# Designing a minibinder for a DUF192 protein

The target is a DUF192 domain-containing protein from Asticcacaulis.

Target sequence: MIKHAKWLPLFLLLAACQPKPPEREALQVLSAGTSHAFQVEIADDEQERETGLMNRDNLPTGQGMLFLFPDARERAFWMKNTHIPLDIIYISKSGEVISIQKNTMPMNETPLHSFGPAAAVLEINGGKADVLGIKPGDRITHRFFEGKGPMPQ

Starting binder sequence: MLSVYVEKDGKLVKVKDKETRKEIRSAYRKRLRDVSNDPDNRKGRPVSSSANLSFSRVGKDGLVRATYVRPDGRTETYYLEQDDINKLNSSSD

Co-folded model of the target and the binder:
């Protein structure tokens, strides 16, 4: 029997102890006949939603965070402890974009209104909605809007 | 300055009546105070307000559809520029 474990390189041990990478799910935004693909982290309980993208120094292009709520309500977001500018995209229970708070100011705790009943919120890099032509009325495709997956808490 | 529109015959027409614009602005400022003073500060919290103004969605043209409830209970539908509303968030009281 050959024993290899006692000489494992330190970097292999550190790799085995690294935090699990965030799970990401596919999401698409249908805008003016064009589909824009994102890979999103899910925030579907109070603690995950509170943390959001706090203390991140970057958000790779094509990534975002999708916040899921148990109900559709008019909502207020903020940029507390958030170091990067974001577009905050409010989404109805049916997957329609309600409104967009564009290029929000880092660290600003002033409430940012949804202007309608939101059941979900998509956060992406500030300015991307304009670059991609994403507007209110556009459609979001994700399992949540099809009634699939765990119920948000 | 808050731009206010109404729908007449399928078209949006700018409301020129200063008293109407003042009423809508005042209702929105009350809504802002209610949201800012709410002890619930969770990210994504539901908005709670006793103001006579509520919103349903933003159109592709950046106009926010708003329902105003008059003192006699009648409802009126107005359209507001989202950018103008957002500027009110920055105003000092």
């Amino acid at each position: 029997m050959i024993k290899h474990a006692k000489w494992l390189p330190l970097f292999l041990l550190l790799a085995a102890c690294q935090p699990k990478p965030p799970e990401r799910e596919a999401l698409q935004v249908l805008s003016a006949g064009t589909s824009h693909a994102f890979q999103v982290e899910i925030a579907d309980d109070e603690q995950e939603r509170e943390t959001g993208l706090m203390n991140r120094d970057n958000l790779p292009t094509g990534q975002g965070m999708l916040f899921l709520f148990p109900d559709a309500r008019e909502r207020a977001f903020w940029m507390k402890n958030t170091h990067i500018p974001l577009d905050i995209i409010y989404i109805s229970k049916s997957g329609e974009v309600i409104s967009i708070q564009k290029n929000t100011m880092p660290m600003n705790e002033t409430p940012l209104h949804s202007f309608g009943p939101a059941a979900a919120v998509l956060e992406i890099n500030g300015g991307k909605a304009d670059v991609l032509g994403i507007k209110p009325g556009d459609r979001i495709t994700h399992r949540f809007f099809e009634g699939k997956g765990p119920m948000p808490q | 300055m808050l731009s206010v529109y109404v729908e007449k015959d399928g078209k949006l027409v700018k409301v020129k009546d200063k008293e109407t614009r003042k009423e809508i602005r005042s209702a929105y400022r009350k809504r802002l105070r209610d949201v800012s003073n709410d002890p619930d500060n969770r990210k994504g919290r539901p908005v709670s307000s006793s103001a006579n103004l509520s919103f349903s969605r933003v159109g592709k043209d950046g106009l926010v559809r708003a329902t105003y409830v008059r003192p006699d209970g009648r409802t009126e539908t107005y359209y507001l520029e989202q950018d103008d509303i957002n500027k009110l968030n920055s105003s000092s009281d």

Every structure here, and every gain, loss or tie in binding, is computed rather than measured.

1. Do R57I and I85Y help, hurt or make no difference? They hurt predicted binding badly. Binder I57 keeps the backbone hydrogen bond to target F115, but Y85 lies against target P111 instead of F115. The binder shifts and loses its salt bridge from R42 to target E46. Either replacement could be responsible, and the starting design remains the template.

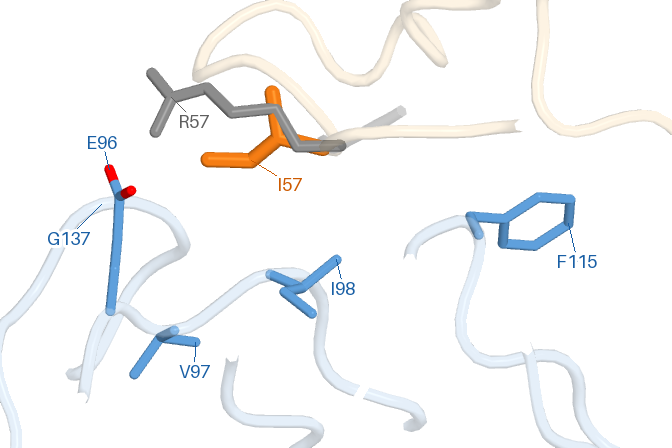
R57I near target E96, I98 and F115, with the old side chain in gray, the new one in orange and target residues in blue. Here and below, any dashes link polar atoms that lie close in one sampled model; some don't hold up in repeat predictions, and the text doesn't count them.

2. Is binding preserved with G44E, F55W, S56A and I85F? No, it is predicted to fall sharply. Binder E44 forms salt bridges with target R73 and R75, but the glycine's backbone bonds to R75 and A76 disappear. The larger rings at 55 and 85 both reach target H113 and F115, and the binder moves. The new contacts apparently cannot make up for the disturbed fit.

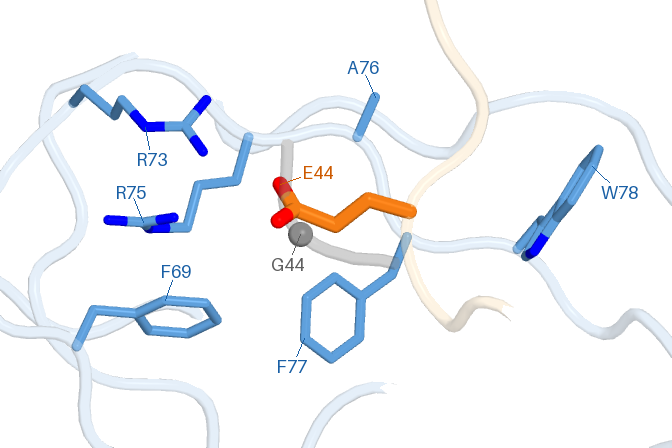
G44E near target R73, R75, A76 and F77.

3. What affinity change is expected from F55V and Q82E? A large decrease, with no reliable placement of the binder. In the template, both residues touch target F115, and Q82 hydrogen-bonds to the backbone of target I100. Valine offers less surface and glutamate lacks glutamine's amide donor, so either could matter.

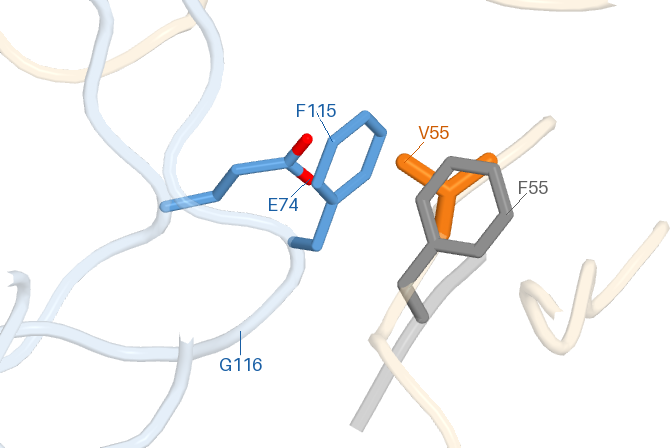
F55V near target E74, F115 and G116.

4. What does V69T do to the strength of the complex? It strengthens it in the prediction. Position 69, on the binder's fourth strand, makes no lasting target contact with either residue. Threonine suits strands and is more polar than valine, but the contacts do not explain the gain. This variant becomes the template.

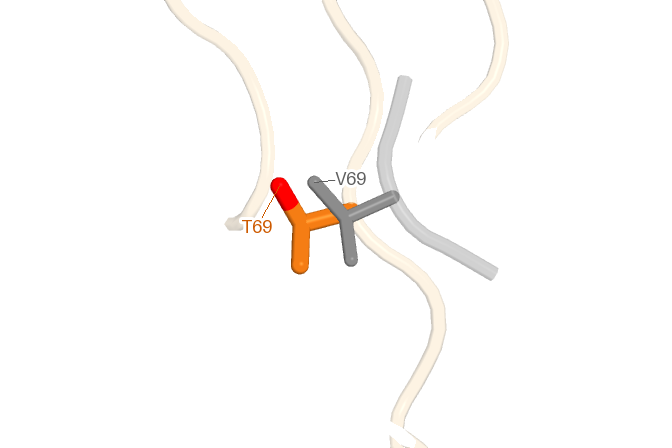
V69T, with no target residue close enough to be drawn.

5. In short, what is the expected effect of F55L? Much weaker binding. Leucine still touches target F115, but the backbone hydrogen bond from position 55 to target E74 is lost, as is the backbone pairing of binder V58 with target I98. The flat aromatic ring may seat this strand in a way that leucine cannot.

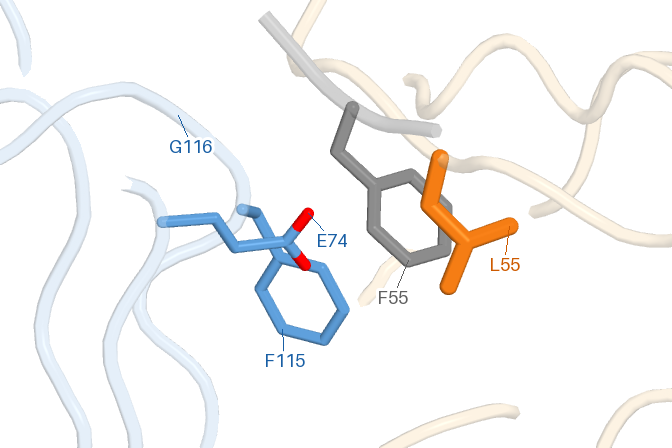
F55L near target E74, F115 and G116.

6. Are P39V, S48E, I85L and S90A helpful, harmful or neutral? Helpful, by prediction. Binder E48 gains a salt bridge with target R73, and L85 keeps the hydrophobic contact with target F115. Positions 39 and 90 stay off the interface, while binder N89 gains a hydrogen bond to the backbone of target P111. The charge pair is a plausible contributor, though no replacement is tested alone. All four join the template.

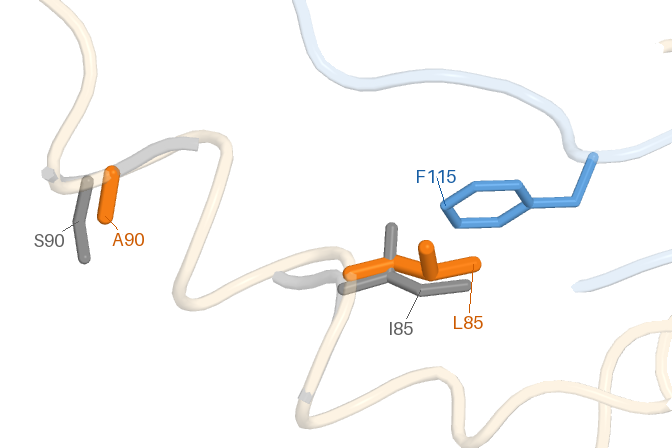
I85L and S90A, with target F115.

7. Does binding hold up with R57M? No, predicted binding is reduced. In the current template, binder R57 forms a salt bridge with target E96 and a backbone bond with F115. Methionine keeps only the backbone bond, which suggests that the positive charge is useful here.

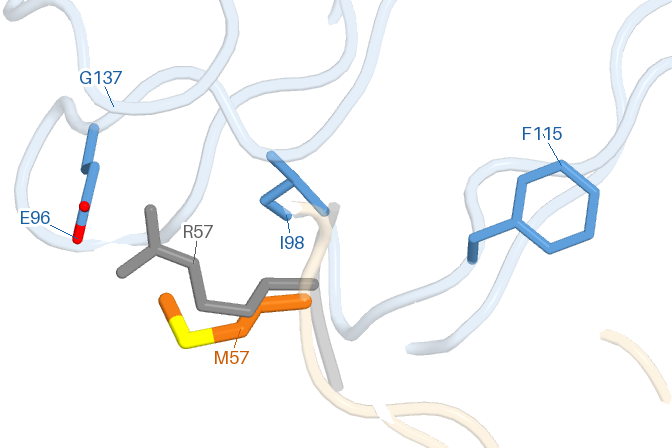
R57M near target E96, I98 and F115.

8. How is affinity expected to change with V47P and V58S? It drops steeply. Binder V47 pairs with the backbone of target E74, whereas proline, which has no amide hydrogen, only grazes it. Serine at 58 gives up valine's backbone bond to target I98 and its contacts with S99, F115 and P136. With two anchors gone together, the binder shifts.

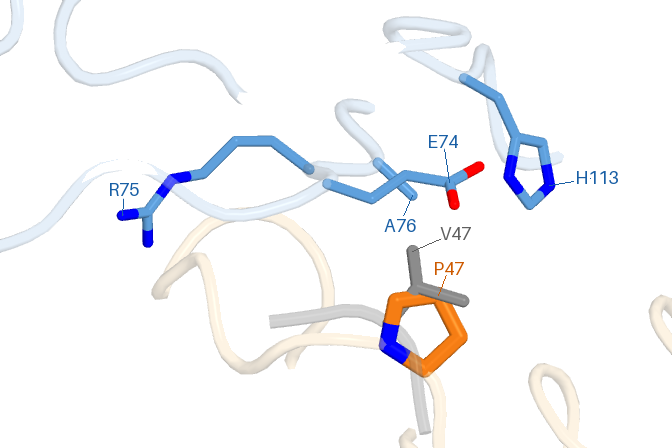
V47P near target E74, R75 and H113.

9. How does V64W affect the strength of the complex? It weakens it greatly in the model. Tryptophan retains valine's contact with target F115 and adds S99, but L32 and V35 on the binder's first helix lose their hold on target H113. The bulky ring probably disturbs the fit around F115.

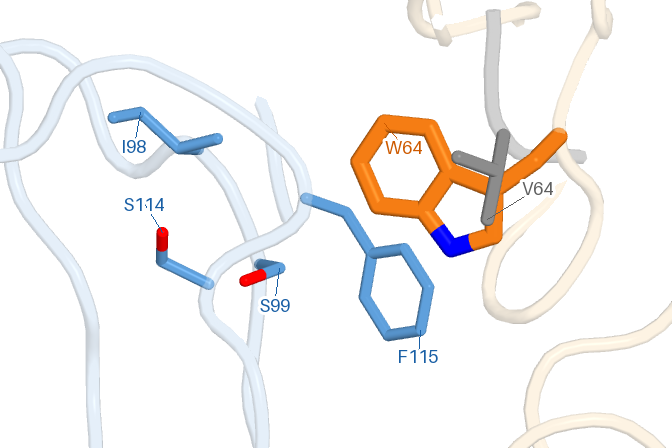
V64W near target I98, S99 and F115.

10. What should we expect from Y28Q, V35N, V47L and E48D? Essentially unchanged binding. Binder N35 loses valine's contacts with target P111 and H113, the shorter D48 scarcely reaches target R73, and Q28 has no lasting contact. However, L47 keeps the backbone bond to target E74 and adds contact with H113, so gains may offset losses. The template stays as it is.

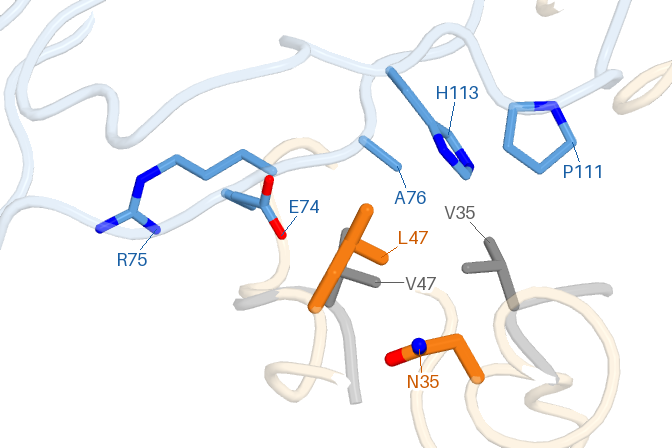
V47L and V35N near target E74, R75, P111 and H113.

11. Do Y28T, K43V, R45N and G59Y help, hurt or neither? Neither, in the prediction. Binder V43 touches target E46 but gives up lysine's salt bridge with E123 and its contacts with F67, F77 and W78. Binder N45 trades a salt bridge with target E46 for a backbone hydrogen bond to R73, while 28 and 59 contribute little. The binder shifts, and G44 loses its backbone bonds. The contacts do not explain why this costs so little, and the template is kept.

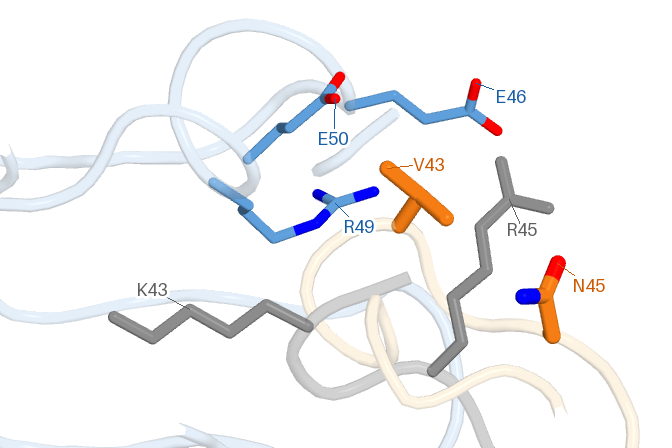
K43V and R45N near target E46, R49 and E50, with the old binder laid onto the new pose.

12. Is binding maintained with Y28L, R42Y, F55I and S56L? No, the predicted loss is large. Binder Y42 exchanges the salt bridge with target E46 for contacts with A76 and F77. Binder I55 keeps target F115 but loses E74, while 28 and 56 remain marginal, and the binder changes position. The result echoes F55L, although any of the four may contribute.

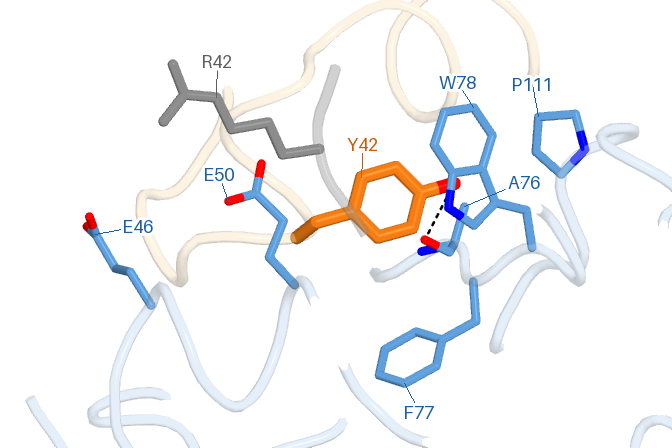
R42Y near target E46, A76 and F77.

13. What is the expected affinity change for N41Q and G44M? A large decrease. Neither new residue holds a lasting target contact. Binder N41 only brushed target W78, whereas G44 made backbone bonds to R75 and A76, so the glycine is the likelier loss.

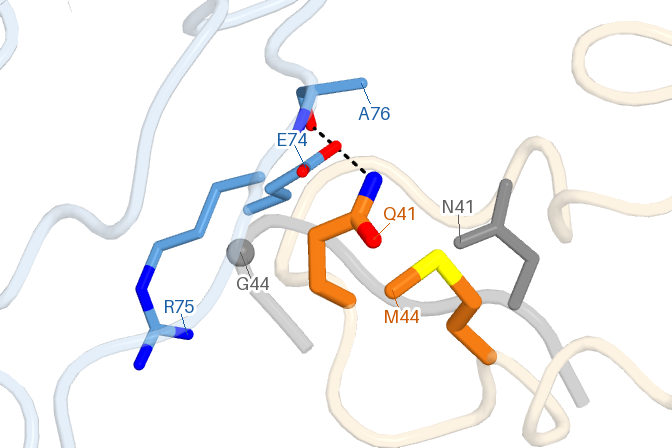
G44M and N41Q near target E74, R75 and A76, with the old binder laid onto the new pose.

14. What does G44Y do to the complex? It is predicted to weaken it severely. Tyrosine reaches target R49, F69 and F77, but the backbone bonds to R75 and A76 vanish, and neighboring binder K43 loses E50 and W78. Acidic, aliphatic and aromatic residues have all displaced those backbone bonds, suggesting that the loop relies on glycine's small size or flexibility.

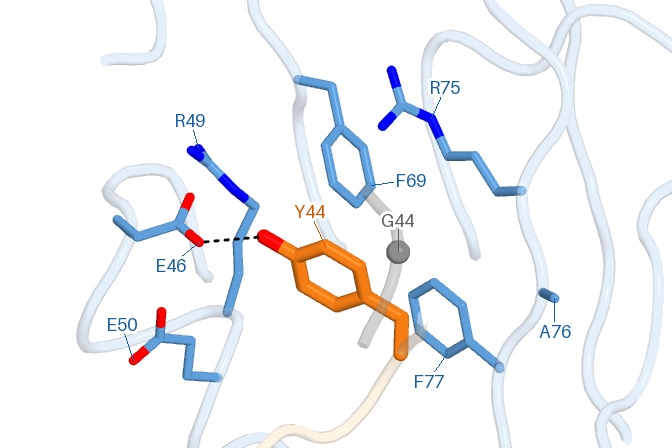
G44Y near target R49, F69, R75, A76 and F77.

15. Briefly, what effect is expected from G59T and D93Q? Stronger binding. Binder T59 only skims target P136, as glycine did, and position 93 has no lasting contact before or after. Threonine may steady the strand, and glutamine removes a negative charge, but the contacts offer no explanation. Both replacements enter the template.

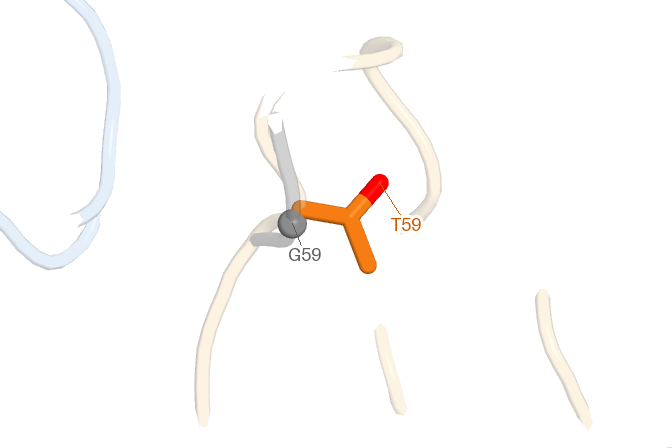
G59T, with no target residue close enough to be drawn.

16. Are L32I, N41Q, V64L and N89S a help, a harm or neutral? They do considerable harm to predicted binding. Binder I32 loses target H113, Q41 loosens from W78, and the shorter S89 loses the hydrogen bond to the P111 backbone. Although L64 still touches target F115, binder R57 and V58 lose their backbone pairing with F115 and I98. Even these conservative replacements seem, together, to unseat the strand.

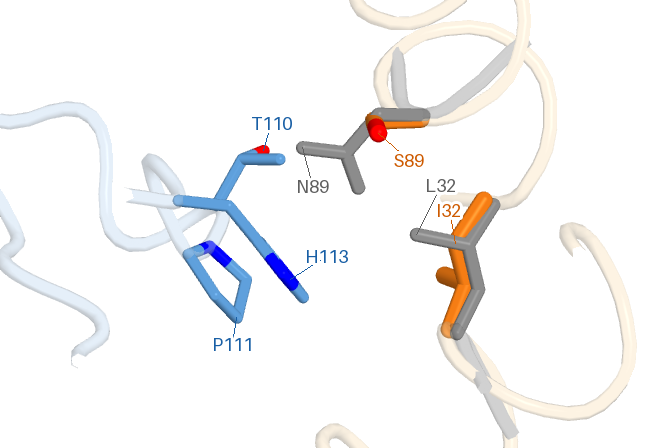
N89S and L32I near target T110, P111 and H113.

17. Is binding preserved with V35P and V47T? No, it is predicted to decline. Proline, a poor fit for the binder's helix, loses target P111 and H113. Binder T47 loses the backbone bond to target E74 and valine's close contact with E74 and R75. The earlier variant with N35 and L47 kept that bond and held level, which hints that position 47 matters more.

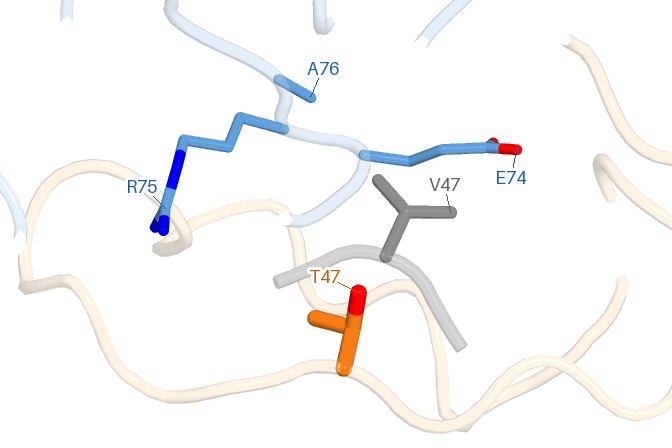
V47T near target E74, R75 and A76.

18. What affinity change is expected from R31I, F55K, T59W and N86T? A large decrease, and the binder cannot be placed with confidence. The replacements remove the arginine that pairs with target E74, the ring that touches E74 and F115, and the asparagine that hydrogen-bonds to Q101. They also add bulk near target P136. Their individual effects cannot be separated.

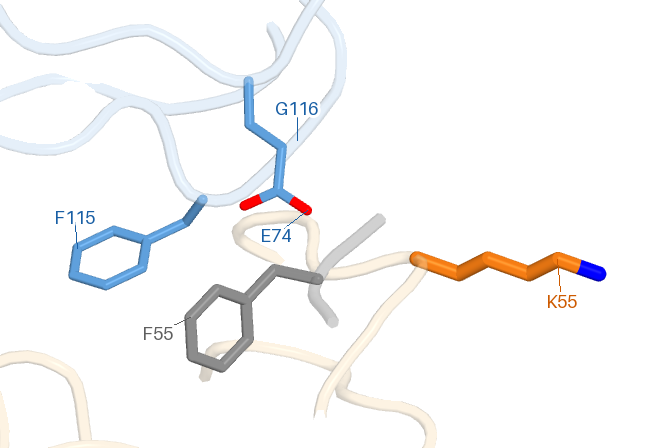
F55K near target E74, F115 and G116, with the variant laid onto the earlier design's pose.

The best design is variant 15, which carries P39V, S48E, G59T, V69T, I85L, S90A and D93Q. Its interface is modelled with confidence, and it is predicted to bind far better than the starting design.

Final binder sequence: MLSVYVEKDGKLVKVKDKETRKEIRSAYRKRLRDVSNDVDNRKGRPVESSANLSFSRVTKDGLVRATYTRPDGRTETYYLEQDDLNKLNASSQ

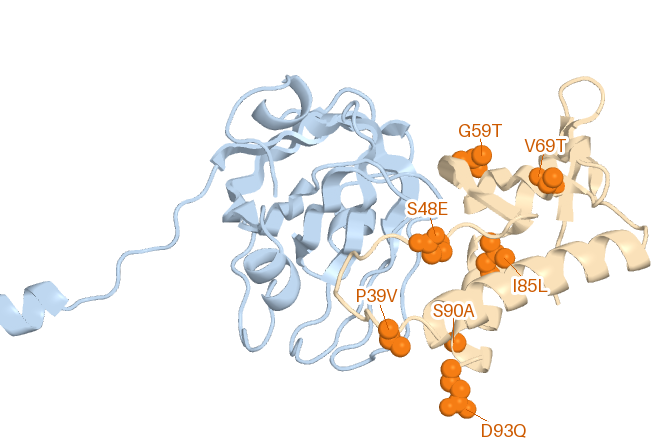
The final complex, with the target in pale blue, the binder in pale orange and side chains that differ from the start as orange spheres.

So what does this target want? The predictions favor a close hydrophobic fit around target F115, supplied by binder F55, V58, V64 and L85, with Q82 alongside. Single replacements argue for keeping phenylalanine at 55 and avoiding tryptophan at 64. The backbone pairing of binder 57 and 58 with target F115 and I98 also looks worth protecting, and arginine is preferred to methionine at 57, near target E96.

Along target E74 to A76, the predictions favor glycine at binder 44 and valine, or perhaps leucine, at 47. Variants with proline or threonine at 47 fare worse. Binder R31, R42 and K43 meet target E74, E46 and E123, while L32 and V35 cover H113 and P111, and Q82, N86 and N89 add hydrogen bonds. None of these is tested alone, and K43 and V35 can each be replaced in some combination without a net predicted loss.

The predicted gains come from variants that leave this core largely intact and mostly change its surroundings. The main thing to avoid is a larger side chain that wins new contacts while breaking the backbone hydrogen bonds already in place.